# Fitting a minibinder to inorganic pyrophosphatase

The surface that this binder covers on an Actinomycetes inorganic pyrophosphatase is made of strands, an adjoining loop and one side of a helix. It mixes nonpolar patches with charged side chains and exposed backbone. The binder is a helical protein of 78 residues that meets it through its first two helices.

Target sequence: MSESDQLDVVVESPRGSRNKYEFDEKRGVMRLDRRILGAVSFPADYGFVPGTVGEDGEPLDALVLLDEPTYPGIWVAARVIGVSWIGTRTGLEAKLLCVPVGDPVYEDVHDLNDLPRHVAREIGQFFGVYKQLDGGTTTTDEGQEGRQVAVRVLAEARARHRGS

Starting binder sequence: SREIVEAFFRLAFRLQLFVFRRYLASGGDPELRRYLAEIKRFFRRMERLLDEGAGEAEIRALLEELEALAREVYRRYQ

Predicted structure:
Amino acid sequence: MSESDQLDVVVESPRGSRNKYEFDEKRGVMRLDRRILGAVSFPADYGFVPGTVGEDGEPLDALVLLDEPTYPGIWVAARVIGVSWIGTRTGLEAKLLCVPVGDPVYEDVHDLNDLPRHVAREIGQFFGVYKQLDGGTTTTDEGQEGRQVAVRVLAEARARHRGS
Amino acid sequence: SREIVEAFFRLAFRLQLFVFRRYLASGGDPELRRYLAEIKRFFRRMERLLDEGAGEAEIRALLEELEALAREVYRRYQ
């Protein structure tokens, strides 16, 4: 069993949610952060990857594709299939793209290119707009890459966590 | 202007991805790590210019510096 592409995603905001939920690590609970303004909802279950530290000092963010969305605070065993690059004023941020481990719906999905193109496109488009809707920093969709790059991004973030 | 700022970020993101891919493939080449740090400094310098309301001349000068870095990197690693 390869551990290089397997991870847990802690879901914060499920697909279809117009609310942004956030894990409060200090209290150990999920909190409602805010309503996302506009007619925009999360295109996939969205959260973070425990045991990682990204370039910004925070855990990596991830989306997990679930046939039926889950709930805030649920841990999903997943495997990475790609990465979305999001441009910010301080540089690129990685958003891992994942599918659940052991789910027959996704057993033939191993790389970003195994998804219908519109699915990947909608994810990129969401990240291009959602932060500007809440008055935050403008972000841009800077493209996507497949599993091979995503596994390396995960490995680097795991190494950064171990050295912290 | 907005157009020059957009050109800066487009180039900076493209360069960052170029270097990052090679950094990962190399298993952590220190020279590529130094380029990544230099690119991060460009983002911080632009952020400062934008926060200060800097004029077009200062922003264009920063873009020209980034273009020079990009030419050096592409020459060495293409």

Every structure and binding outcome here is computed rather than measured. Each mutant is made from the best design so far and compared with it.

## The target's helix and loop

Problem: True or false: the L24Q mutant is predicted to bind less tightly than the starting design.

Solution: True, it is predicted to bind far less tightly. L24, on the binder's first helix, rests against the target's R152. Glutamine keeps that contact and adds a hydrogen bond to R152. The bond apparently cannot make up for replacing a nonpolar side chain beside the arginine's hydrocarbon stem. Leucine stays.

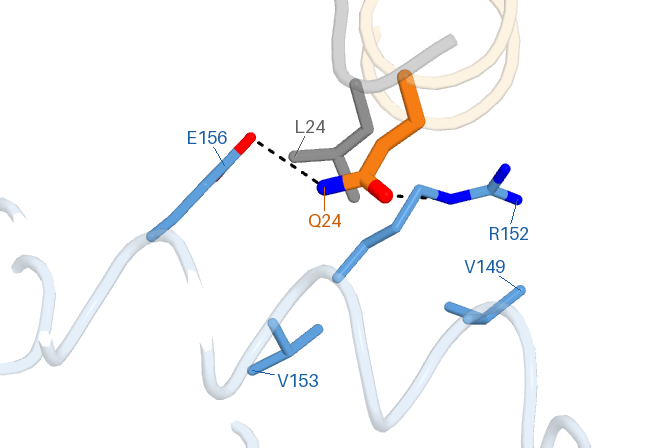
L24Q beside the target's R152, V153 and E156, with the old side chain gray, the new one orange and target residues blue. The close-ups each come from a single predicted structure, whose polar contacts are dashed; the text follows the consensus of the predictions, so the two can differ.

Problem: Is L17A/F43H bad news for predicted binding?

Solution: Yes, predicted binding suffers badly. The binder's L17 covers the target's W85 and L92, while F43, on its second helix, lies against target loop residues T90 and G91. The mutant cannot be placed reliably, so its contacts are unknown. Lost hydrophobic surface is a plausible cause, but neither change can be singled out, and both are dropped.

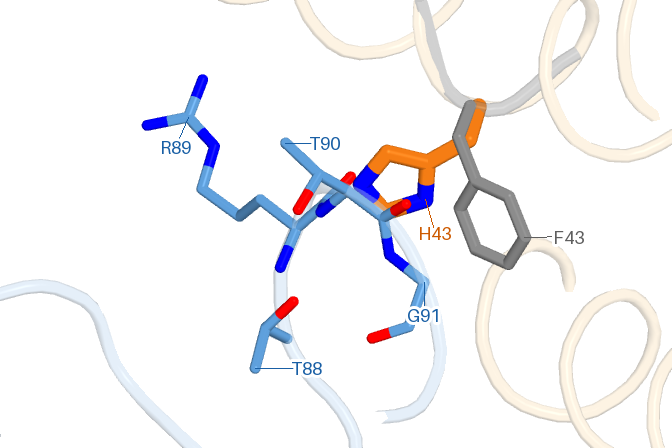
F43H near the target's T90 and G91, with the mutant laid onto the earlier design's pose.

Problem: Is modelled binding gained or reduced with F9Y/F13M?

Solution: Reduced. On the binder's first helix, tyrosine at position 9 meets the target's R89 just as phenylalanine does. Methionine at 13 still touches the target's G87, T88, G91 and E142 but misses L92. That lost nonpolar contact may matter, although the pairing leaves the cause open. Neither change is kept.

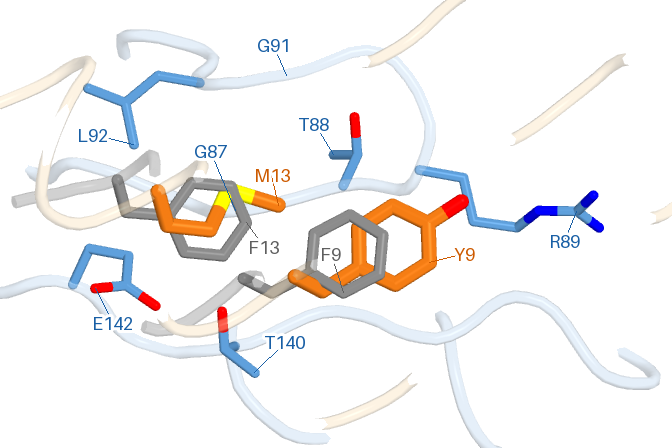
F9Y/F13M with the target's G87, R89, L92 and E142.

Problem: Is it true that F13Y would leave predicted binding unaffected?

Solution: No, binding is predicted to rise. Tyrosine preserves the ring's contacts with the target's G87, T88, G91, L92 and E142 and adds a hydrogen bond to the backbone of T88. The binder's R21 also settles against the target's E145. These additions may help because the existing packing survives. F13Y is carried forward.

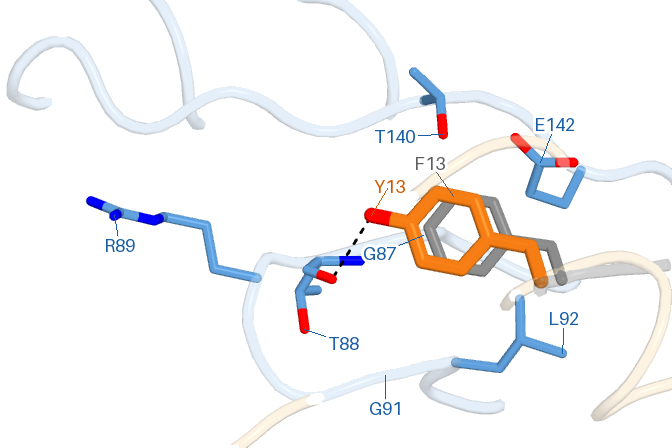
F13Y among the target's G87, T88, G91, L92 and E142.

Problem: Does the prediction class Q16D/L24D as affinity-enhancing, affinity-reducing or neutral?

Solution: Affinity-reducing, as modelled. The shorter aspartate at binder position 16 still touches the target's L92 but loses glutamine's hydrogen bond to its backbone. Aspartate at 24 stays against the target's R152 and forms a salt bridge with it. Elsewhere, the binder's F20 gains contact with the target's V149, and its Y13 loses packing against the target's T88. The new charge pair seems not to cover the losses, and both changes are discarded.

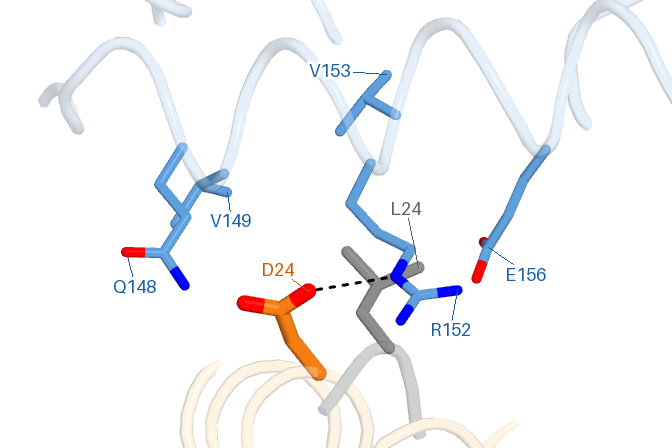
L24D beside the target's V149, R152 and E156.

## Along the loop from G87 to L92 of the target

Problem: True or false: the Y13L mutant is expected to bind less tightly than the best design so far.

Solution: False; expected binding is roughly equal. Leucine retains the target's G87, G91, L92 and E142 while giving up both packing and hydrogen bonding at T88. The binder's F20 leaves the target's V153, and its R33 comes near the like-charged target R160. Neither a ring nor that hydrogen bond appears essential when a hydrophobic side chain fills the site. With no gain, Y13 stays.

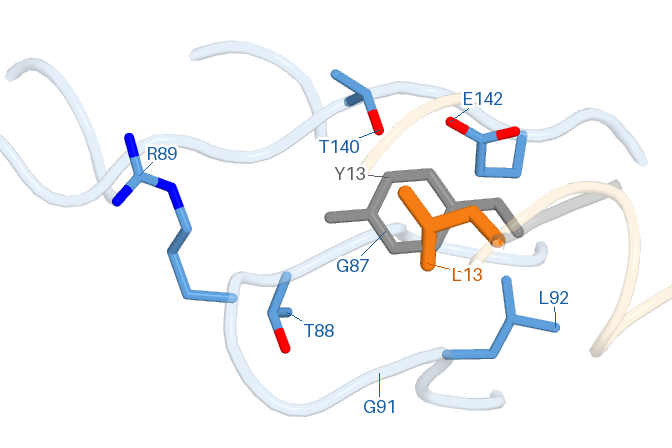
Y13L among the target's G87, T88, G91, L92 and E142.

Problem: Does F43W spell trouble for predicted binding?

Solution: Yes, predicted binding falls steeply. The binder's F43 fits against the target's T90 and G91, whereas the tryptophan mutant has no dependable bound arrangement. The larger ring may be too bulky for this loop, though there are no contacts to confirm it. Phenylalanine remains.

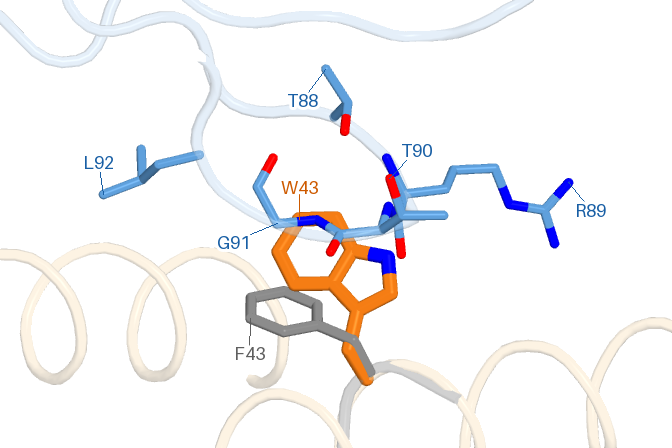
F43W near the target's T90, G91 and L92, with the mutant superimposed on the earlier design's pose.

Problem: Is computed binding gained or reduced with Y13Q?

Solution: Greatly reduced. Glutamine keeps the hydrogen bond to the target's T88 backbone and adds one to T140, but of tyrosine's packing partners only G87 remains. Other contacts shift: the binder's F20 trades the target's V153 for E55, its K40 bonds to that glutamate's backbone, and its L24 reaches the target's E156. Given how leucine fares, nonpolar coverage probably matters more here than hydrogen bonds. Y13 is retained.

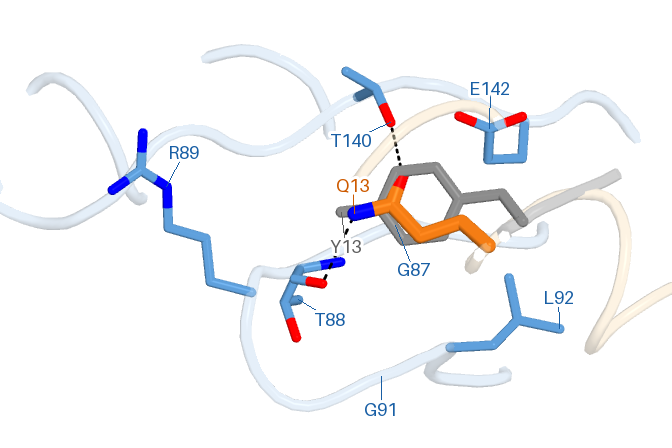
Y13Q with the target's G87, T88, T140 and E142.

## The target's strands and the binder's periphery

Problem: Would L17R/R21L leave predicted binding unaffected?

Solution: No, binding is expected to rise. Leucine at binder position 17 touches the target's W85 and L92. Arginine gives up L92 but still lies against W85, hydrogen bonds to the backbone of the target's E142 and Q144, and forms a salt bridge with E145. One helical turn along, leucine at 21 surrenders arginine's salt bridge to that same E145, stays in contact with it and reaches the target's V149. The positive charge thus moves to where it can also engage a strand's backbone, which may explain the gain. The changes are carried forward and credited as a pair.

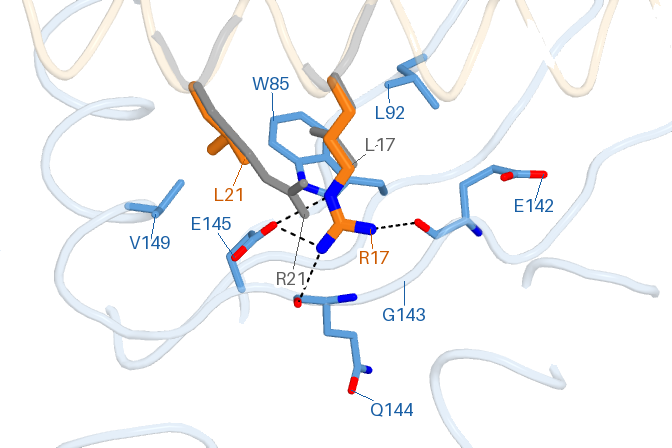
L17R/R21L facing the target's W85, E142, Q144, E145 and V149.

Problem: Is I59L predicted to be affinity-enhancing, affinity-reducing or neutral?

Solution: Neutral in the prediction. Position 59 is on the binder's third helix, where neither isomer makes lasting contact with the target. The binder's R17 picks up contact with the target's G143, to no evident benefit. The change is not adopted.

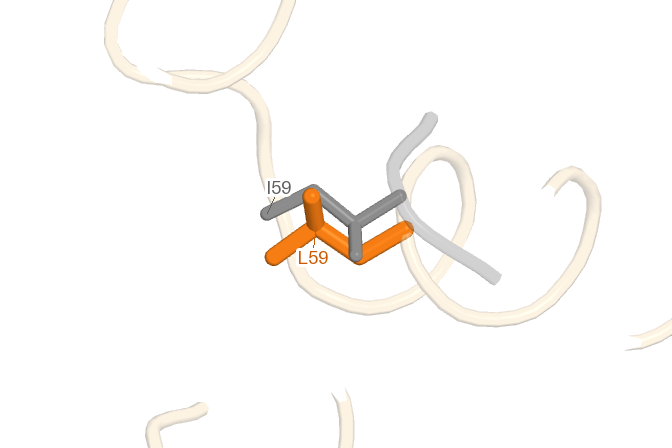
I59L, with no target residue near enough to be drawn.

Problem: True or false: the L21E mutant is modelled to bind less tightly than the best design so far.

Solution: True, its modelled binding is weaker. Glutamate loses leucine's contact with the target's V149 and puts a negative charge against the target's E145. Repulsion and lost nonpolar contact are likely causes, even though the binder's R17 gains packing against the target's L92 and E145. L21 stays.

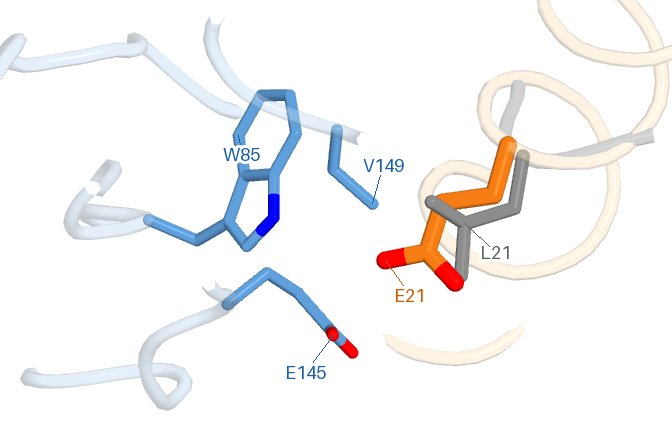
L21E beside the target's W85, E145 and V149.

Problem: Is L24W/A25V bad news for expected binding?

Solution: Yes, expected binding suffers greatly. Tryptophan touches the target's R152 and E156, as leucine now does, and binder position 25 only grazes R152 with either side chain. The binder's L21 loses contact with the target's E145. Extra bulk may disturb how the helix sits, but the contacts do not fully explain so large a drop. Both changes are left behind.

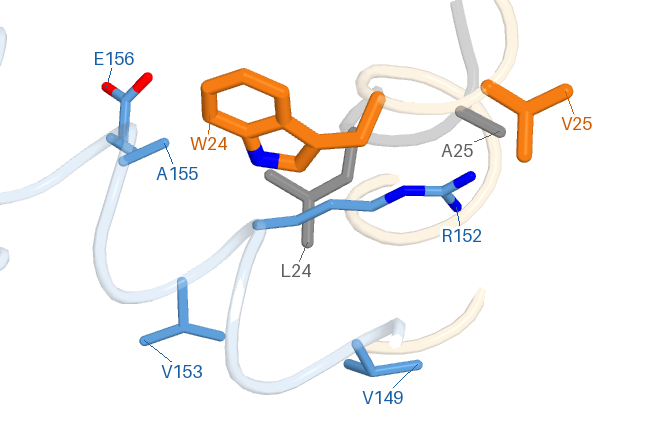
L24W/A25V opposite the target's R152, V153 and E156.

Problem: Is predicted binding gained or reduced with R14K?

Solution: Neither; it is about unchanged. Although position 14 lies on the binder's first helix, neither arginine nor lysine engages the target consistently, and the positive charge is preserved. R14 remains.

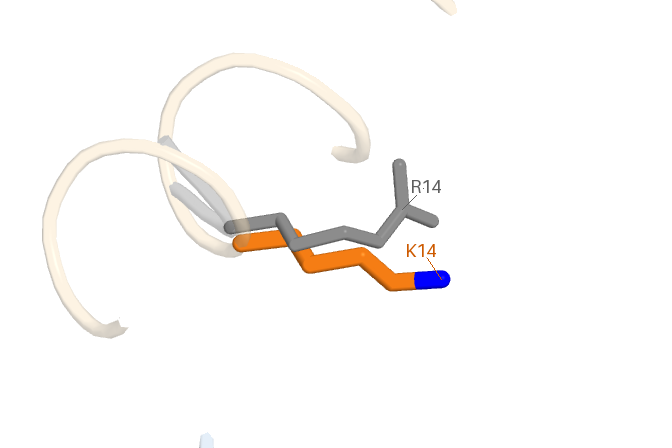
R14K, with no target residue within drawing distance.

## Around the target's W85 and the flanking loop and helix

Problem: Is it true that F20I would leave computed binding unaffected?

Solution: No, computed binding rises. Phenylalanine at binder position 20 touches the target's W85 and V153, while the smaller, branched isoleucine touches only W85. It may fit more comfortably between the proteins, but the contacts alone do not account for the improvement. F20I is carried forward.

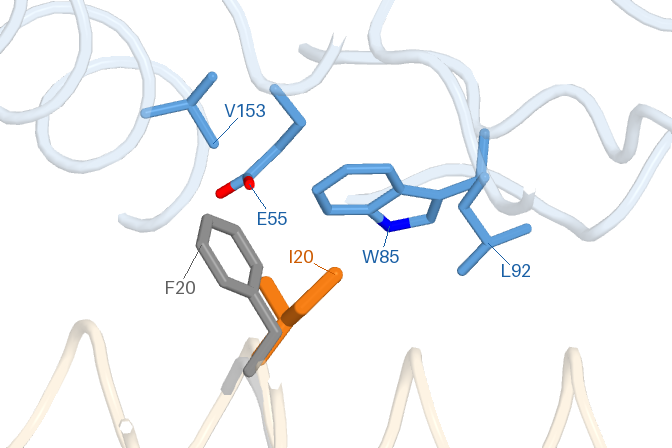
F20I among the target's E55, W85, L92 and V153.

Problem: Does F43T come out as affinity-enhancing, affinity-reducing or neutral in the prediction?

Solution: Strongly affinity-reducing, as computed. Threonine makes a hydrogen bond to the target's T90 backbone but loses the ring's packing against T90 and G91. Glycine leaves the loop's backbone open to a flat side chain, and a small polar group seems a poor substitute. F43 is kept.

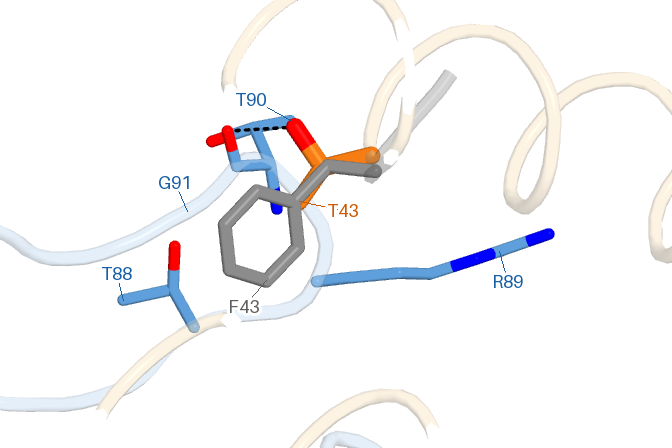
F43T next to the target's R89, T90 and G91.

Problem: True or false: the R17N mutant is predicted to bind less tightly than the best design so far.

Solution: True, and by a wide predicted margin. The binder's R17 lies against the target's W85 and G143, bonds to the E142 and Q144 backbone and pairs with E145. Asparagine merely brushes the target's W85, L92 and E145, presumably lacking both reach and charge. New salt bridges from the binder's K40 and E47 to the target's E55 and R89, respectively, do not compensate. Arginine stays.

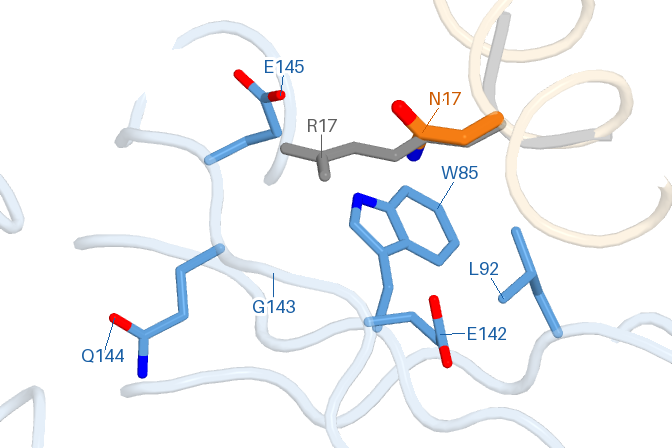
R17N facing the target's W85, E142, Q144 and E145.

Problem: Does R17G mean trouble for modelled binding?

Solution: Yes, modelled binding drops sharply. With no side chain, binder position 17 loses all of arginine's contacts with the strands and scarcely reaches the target's L92. Glycine may also loosen the helix, but the asparagine result suggests that losing those contacts is harmful enough. The change is rejected.

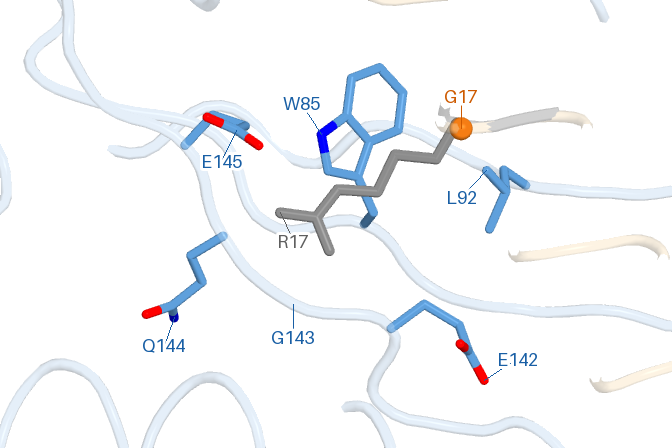
R17G with the target's W85, L92 and E145.

Problem: Is expected binding gained or reduced with Y23M/L24R?

Solution: Reduced, by a lot. The binder's Y23 leans on the target's E156 and hydrogen bonds to it, while its L24 nestles against the target's R152, V153 and E156. Methionine only skims R152 and E156, and the new arginine hardly meets R152, whose charge may repel it. A salt bridge appears between the binder's K40 and the target's E55, but contact with the target's helix thins out. Either change could be responsible, and neither is kept.

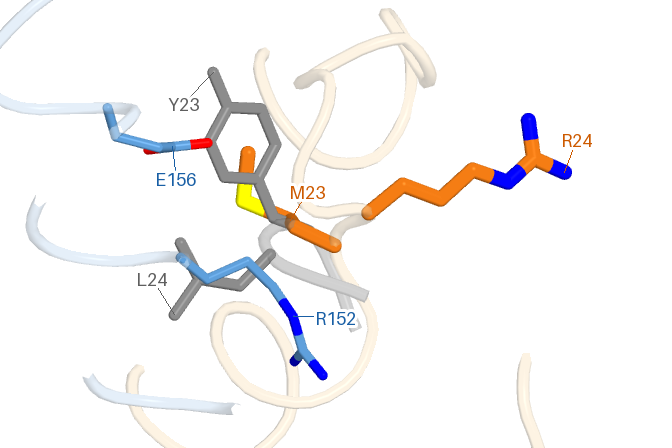
Y23M/L24R near the target's R152 and E156, with the old binder laid onto the new pose.

## The whole interface

The best design overall carries F13Y/L17R/F20I/R21L. It is predicted to bind far better than the starting design, and its interface is modelled with confidence.

Final binder sequence: SREIVEAFFRLAYRLQRFVILRYLASGGDPELRRYLAEIKRFFRRMERLLDEGAGEAEIRALLEELEALAREVYRRYQ

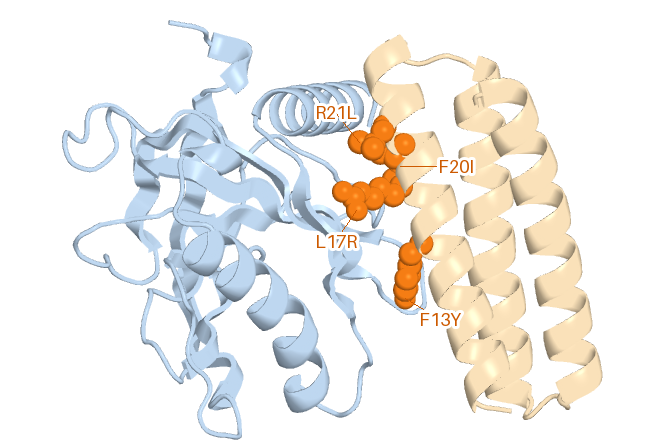
The final complex, with the target pale blue, the binder pale orange and the side chains of F13Y/L17R/F20I/R21L as orange spheres.

The predictions favor an interface carried by the binder's first helix, supported by F43 on the second. At the target's loop, they favor a hydrophobic side chain at binder position 13, with tyrosine and leucine about equal, and phenylalanine at 43 over threonine or tryptophan. The binder's F9 and Q16 remain against the target's R89 and L92, although neither is tested alone.

At the strands, the preference is for arginine at binder position 17, long enough to cross the target's W85 and reach both the strand backbone and E145. Aliphatic side chains suit its neighbors, isoleucine at 20 and leucine at 21. Against the target's helix, leucine is favored at binder position 24, alongside a Y23 that bonds to the target's E156.

The predictions argue against short side chains at binder position 17, a negative charge at 21, and exchanging nonpolar packing for polar contacts at 13, 24 or 43. On this surface, they favor added hydrogen bonds when the side chain that makes them also stays well packed.